Changing a minibinder against a fern SB domain-containing protein

The target is an SB domain-containing protein from Ceratopteris richardii.

Target sequence: MTALIERLHYDTKEIRISREKDMLKLMSTEAQLRQRQMLCRKMVEELQQQKENLELQLQNVLINTDFLETWLTANDKKNVDINVDDAFEPCDALSHQLLQCTAKDLAIEDAFYCLDRAAQEASLPVETYLRLVRTLSREQFFHRAVGIKIQATQAQICI

Starting binder: SDEAEELLRESNPEIVEEFERKFDEVFDKLEEYVEEGASPEETAEAADDMIYRLLERHYKKVARS

Modelled complex:
Amino acid sequence: MTALIERLHYDTKEIRISREKDMLKLMSTEAQLRQRQMLCRKMVEELQQQKENLELQLQNVLINTDFLETWLTANDKKNVDINVDDAFEPCDALSHQLLQCTAKDLAIEDAFYCLDRAAQEASLPVETYLRLVRTLSREQFFHRAVGIKIQATQAQICI
Amino acid sequence: SDEAEELLRESNPEIVEEFERKFDEVFDKLEEYVEEGASPEETAEAADDMIYRLLERHYKKVARS
């Protein structure tokens, strides 16, 4: 009788110690998972912020290209009065188009530089990178191709 | 903007049509490359190379037209 009671007491202690040990392991695992979840959420937020910053930079580059075009048009009108003595050809409309195409091409090259730096820092999702490169590469093709045709036309028309 | 695109479509419609088809093919291949497990660095290097070759080929076609 006494030996049985002593064995039950010992077994109950062992079960309680085992449950406390399991409880501590579960609490530690829960803390680790919470920390990983928080870090993942912070990383997602940072990537979303970087995406928004890149989209704003792209938008600003496009807006600045349009502003430069407007400024060049206004200055070309004013410079026509000043540049009468410059030996400019009668192809001023083609020269204006070429400047516009060149300005847009340079703005797109600046955007590519920013995208390449973001990719090197490994902070930009690859799907986002491809989507932006697709849009910018398509626009660059048309602007540069038109620039090539304008330069060829100028060589034929201008003395 | 869309002005350069319209101008080129009017002057060189065949070059534009071929460019657009091959451009879509390049990006279809790049998306497939990503799905096969290419790293972001490997994907960016492949994109730079494939896009550069495509653009240069078509710039030469525009210059000869």

Every structure and effect on binding described here is a computed prediction, and none has been measured.

1. Problem: What does F27→M, in helix 2 of the starting binder, do?

Solution: The mutant is predicted to bind better and becomes the current lead. The phenylalanine rests against target V133 and R134, whereas methionine keeps R134 and trades V133 for L130. A flexible, nonpolar chain plausibly suits this patch, though the exchange alone does not explain the gain.

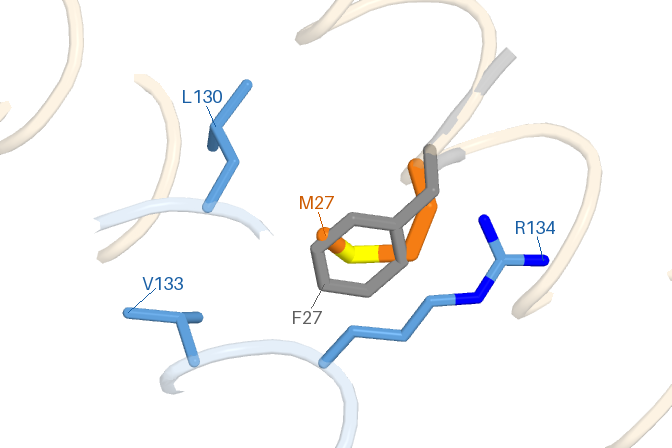
F27→M beside target L130, V133 and R134, with the old side chain gray, the new one orange and target residues blue. Dashes in these pictures mark polar contacts in a single prediction; the description keeps to bonds found in a majority of the models.

2. Problem: How does the current lead respond to I15→A in helix 2?

Solution: Predicted affinity is essentially unchanged, so the lead stays. The isoleucine only grazes target F141, and alanine makes no lasting contact. Although some other contacts shift, this side chain appears to contribute little.

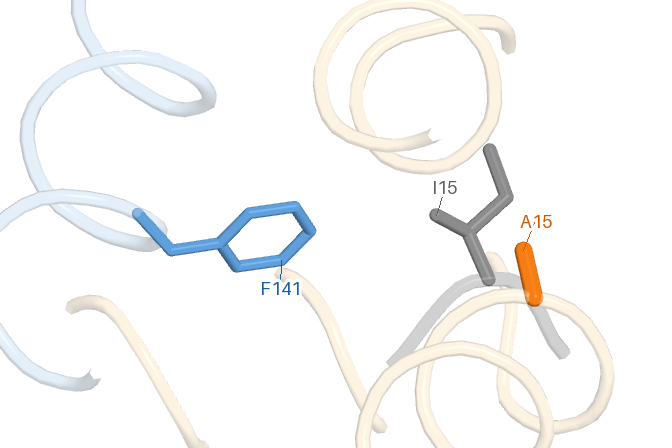
I15→A near target F141.

3. Problem: What follows from F19→Y in helix 2?

Solution: A large predicted loss rules the change out. Tyrosine still lies against target F141 and adds a hydrogen bond to the target backbone at S137, but binder F23 loses target R138. Accommodating the hydroxyl may disturb a close nonpolar fit by more than the bond repays.

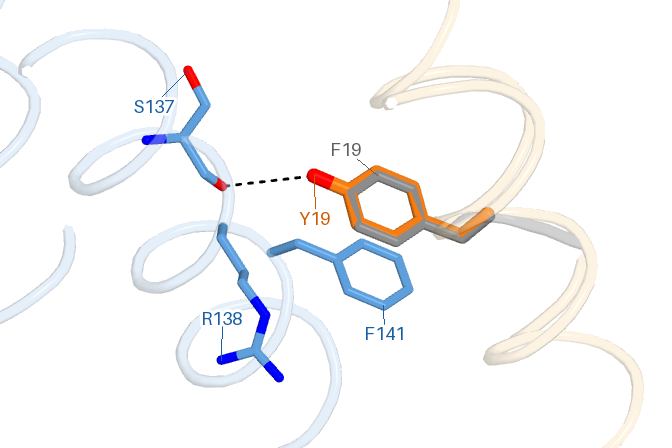
F19→Y with target S137, R138 and F141, the old binder superimposed on the new pose.

4. Problem: How does I15→W fare?

Solution: The mutant is predicted to bind far more weakly and is dropped. Unlike the isoleucine, tryptophan presses against target F141 and A145, while binder L8 shifts from target F141 to V146. Alanine is tolerated here despite a similar L8 shift, so crowding by the bulky ring is the likelier cause.

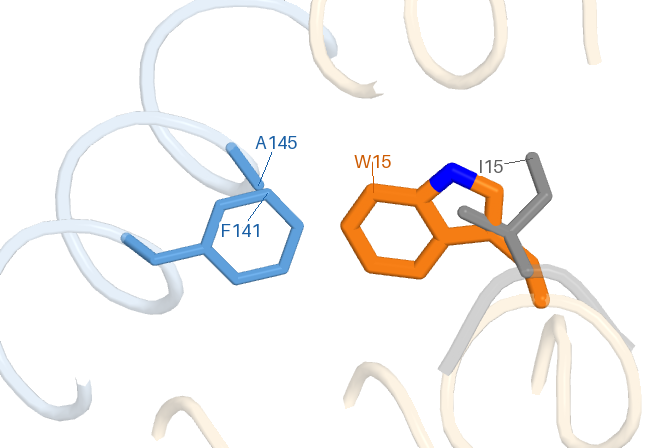
I15→W beside target F141 and A145.

5. Problem: What is the effect of L7→V in helix 1?

Solution: Predicted binding holds level, and the lead keeps its leucine. Both side chains touch target V146, so the shorter one seems sufficient. A new salt bridge between binder D28 and target R134 brings no evident benefit.

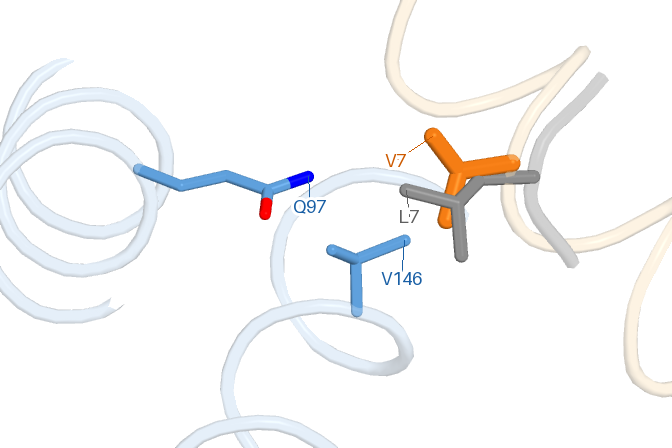
L7→V with target Q97 and V146.

6. Problem: What happens with F23→L + A63→F, in helices 2 and 3?

Solution: The modelled interface is about as good as before, and neither change is kept. Leucine retains the phenylalanine's contacts with target R134 and R138 but gives up S137. At binder position 63, a glancing touch on target I148 becomes firmer packing. Meanwhile, binder T43 and A44 lose their target contacts as others form, so gains and losses may cancel.

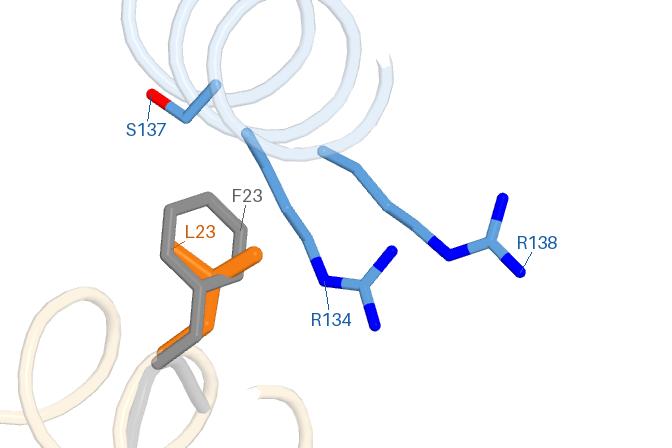
F23→L with target R134, S137 and R138, the old binder overlaid on the new pose.

7. Problem: What comes of E20→L + Y59→L, in helices 2 and 3?

Solution: Predicted affinity increases, and this mutant becomes the current lead. Binder position 20 exchanges a salt bridge with target R138 for packing against R138 and F142, chemistry that suits an aromatic ring and arginine's hydrocarbon stem. Binder L59 covers target F141, R144, A145 and I148, as the tyrosine does. Binder I51 also reaches target S137, and binder S65 hydrogen-bonds to target K149. Neither change can be credited alone.

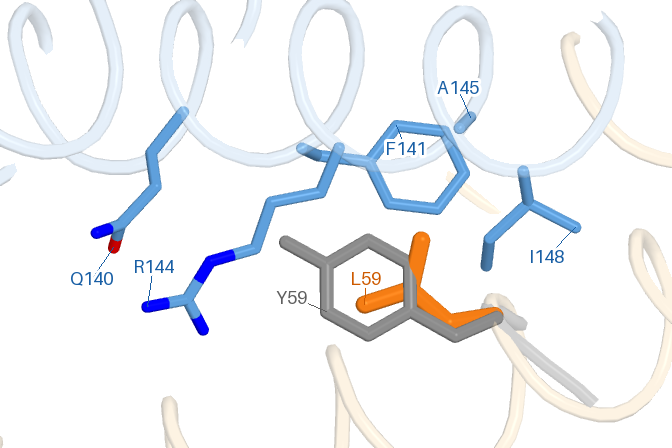
Y59→L among target Q140, F141, R144, A145 and I148.

8. Problem: How does F19→A affect the current lead?

Solution: The mutant is predicted to bind worse, so the phenylalanine stays. Alanine still touches target F141, which binder F23 now also reaches, but helix 1 loses contacts with target R138, F142 and V146. The full ring probably fills space that helps seat the binder.

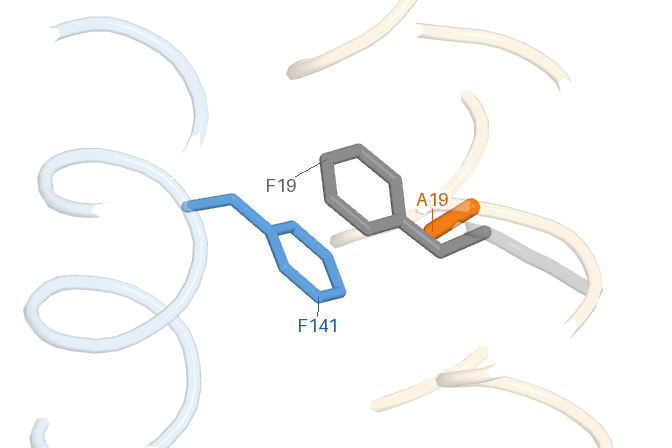
F19→A next to target F141.

9. Problem: What does A4→S in helix 1 do?

Solution: There is no appreciable predicted change, and the lead stands. Serine keeps the alanine's contact with target F142, adds H143 and V146, and hydrogen-bonds to H143. That bond may merely replace the ones these polar groups would make with water.

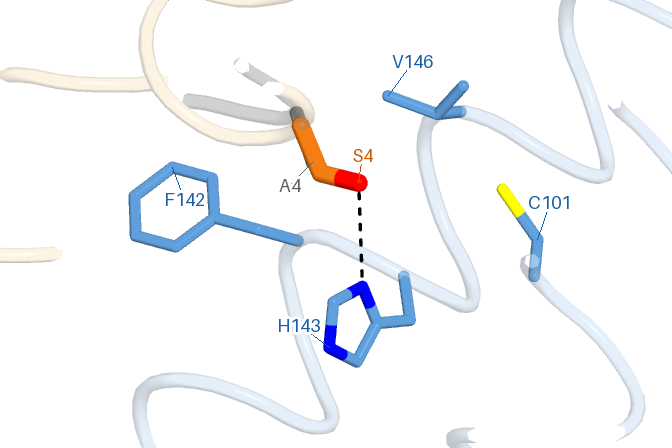
A4→S with target C101, F142, H143 and V146.

10. Problem: What is the result of E5→R + L59→Y, in helices 1 and 3?

Solution: The modelled interface deteriorates, and the pair is discarded. Binder position 5 stays against target F142, but its charge reversal moves the salt bridge from target R138 to E139. The restored tyrosine touches the same residues as leucine. Elsewhere, binder N12 loses its hydrogen bond to target K149, and binder I51 leaves target S137. Either change could be responsible.

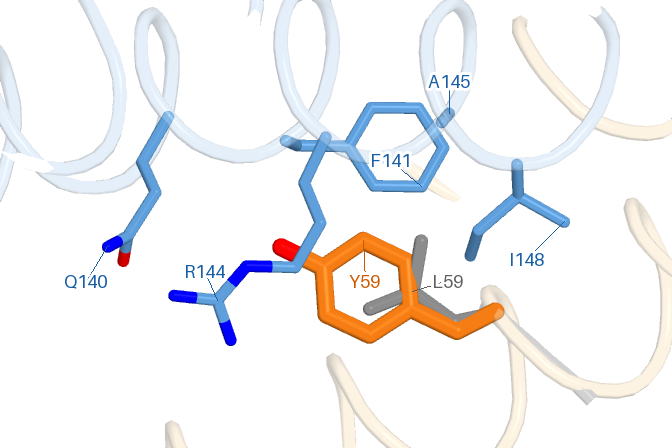
L59→Y among target Q140, F141, R144, A145 and I148.

11. Problem: How does E5→N + L55→N, in helices 1 and 3, turn out?

Solution: Predicted affinity decreases sharply, leaving the lead as it is. Binder N5 lacks the glutamate's salt bridge to target R138 and only brushes target F142 and V146. Binder N55 scarcely reaches target F141, where leucine sits firmly, and binder L8 loses that ring too. Short polar side chains probably cover this aromatic surface poorly, though each change's share is unknown.

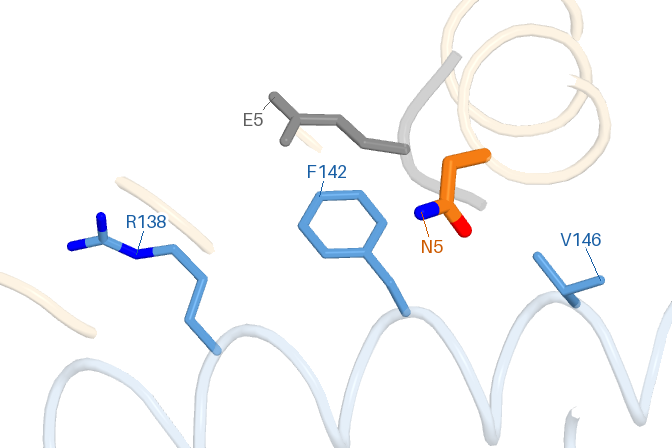
E5→N near target R138, F142 and V146.

12. Problem: What about F19→L + L59→V, in helices 2 and 3?

Solution: The pair brings a large predicted loss and is set aside. No reliable bound arrangement emerges, so new contacts cannot be described. In the lead, both positions touch target F141, and binder L59 also meets target R144, A145 and I148. Shrinking both may leave this patch underfilled, and valine is also less suited to a helix.

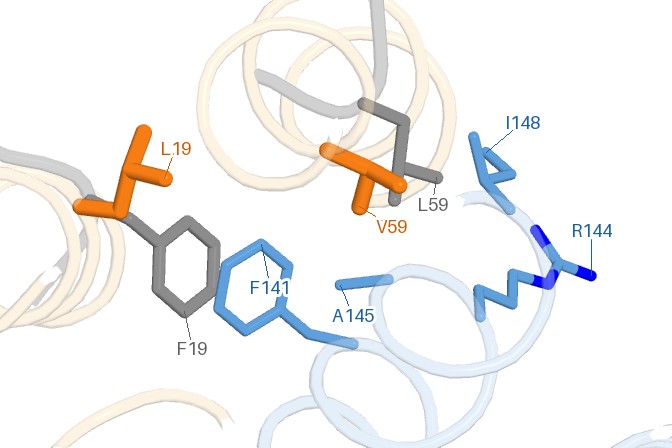
F19→L + L59→V with target F141, R144, A145 and I148.

13. Problem: What is the effect of L8→M in helix 1?

Solution: The mutant is predicted to bind about as well and is not adopted. Methionine keeps the leucine's contacts with target F142 and A145 and swaps F141 for V146. Either nonpolar side chain appears adequate.

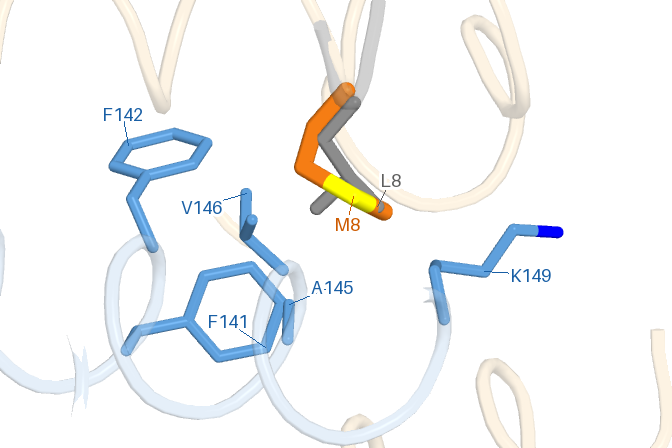
L8→M with target F141, F142, A145, V146 and K149.

14. Problem: How does the lead respond to D48→N in helix 3?

Solution: Predicted affinity stays much the same, so the change is not carried forward. The aspartate sits near the like-charged target D116, and neutral asparagine hydrogen-bonds to it instead. This looks favorable, but water may already screen the repulsion.

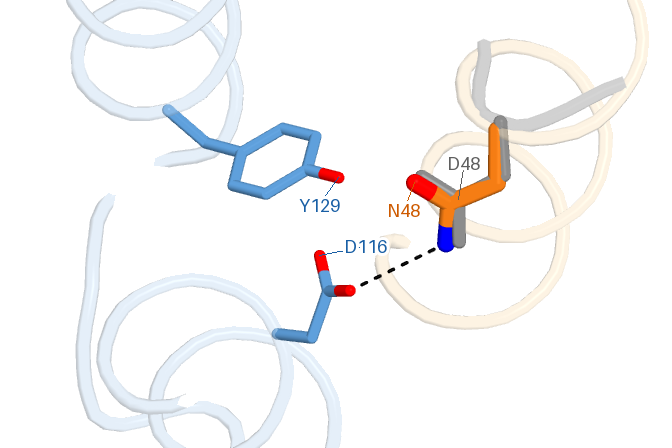
D48→N near target D116 and Y129.

15. Problem: What follows from F23→D in helix 2?

Solution: The mutant is predicted to bind much worse and is rejected. The phenylalanine lies along target R134, S137 and R138, whereas the aspartate mutant cannot be placed with confidence. Since leucine is tolerated here in a paired change, the site probably needs nonpolar bulk against the arginine stems more than an opposite charge.

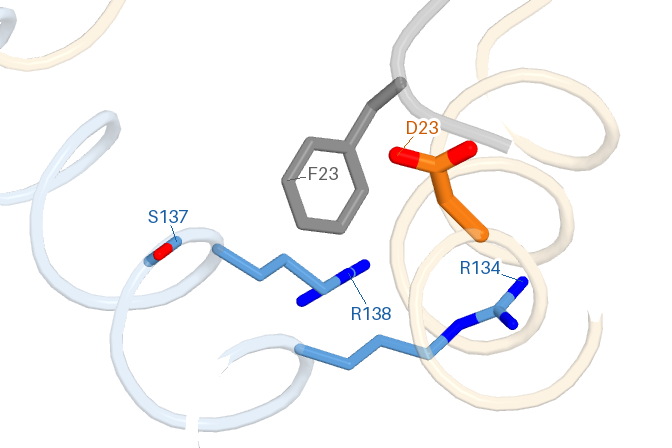
F23→D with target R134, S137 and R138, the mutant superimposed on the earlier design's pose.

16. Problem: What does the reversal M27→F do in the current lead?

Solution: Predicted binding is roughly unchanged, and methionine stays. In this lead it touches only target R134. Phenylalanine adds target V133, while binder L7 loses target V146 and binder L20 loses target R138. Methionine's earlier advantage therefore seems to depend on the rest of the binder.

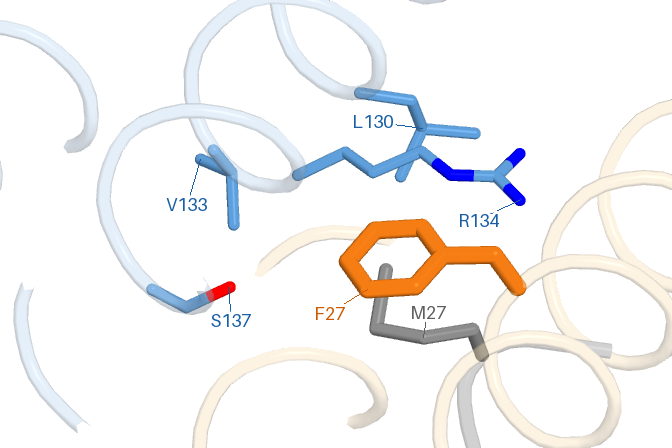
M27→F beside target L130, V133, R134 and S137.

The best design overall is mutant 7, carrying E20→L + F27→M + Y59→L. It is predicted to bind far more tightly than the starting binder, with a confidently modelled interface.

Final binder: SDEAEELLRESNPEIVEEFLRKFDEVMDKLEEYVEEGASPEETAEAADDMIYRLLERHLKKVARS

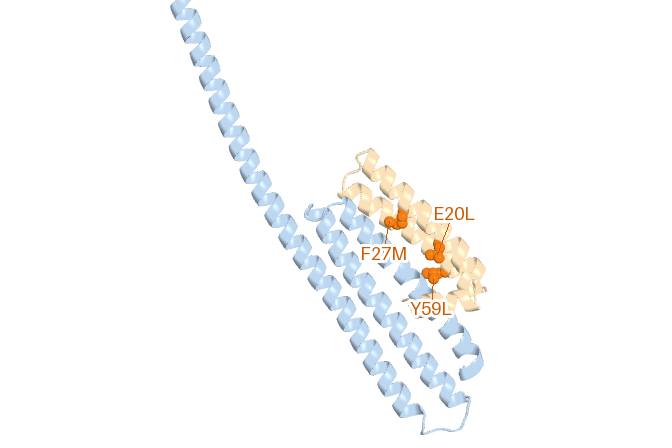
The final complex, with the target pale blue, the binder pale orange and side chains that differ from the start shown as orange spheres.

The predictions favor nonpolar cover over the target helix that carries F141, F142, A145 and I148. Binder L8, F19, L55 and L59 surround target F141, and phenylalanine is the best residue tried at 19. Leucines at binder positions 20 and 59 are favored as a pair. Along target R134 and R138, binder position 23 appears to need a sizeable hydrophobic side chain, while 27 accepts methionine or phenylalanine. Salt bridges from binder E5 to target R138, and from binder D24 and E31 to target R134, accompany this packing. Binder positions 4, 7, 8 and 48 tolerate conservative changes.

The predictions disfavor tryptophan at binder position 15, tyrosine or alanine at 19, and aspartate at 23. They also disfavor the pairs E5→R + L59→Y, E5→N + L55→N and F19→L + L59→V. Added hydrogen bonds at positions 4, 19 and 48 bring no predicted gain, so well-fitted nonpolar packing looks the better priority against this target.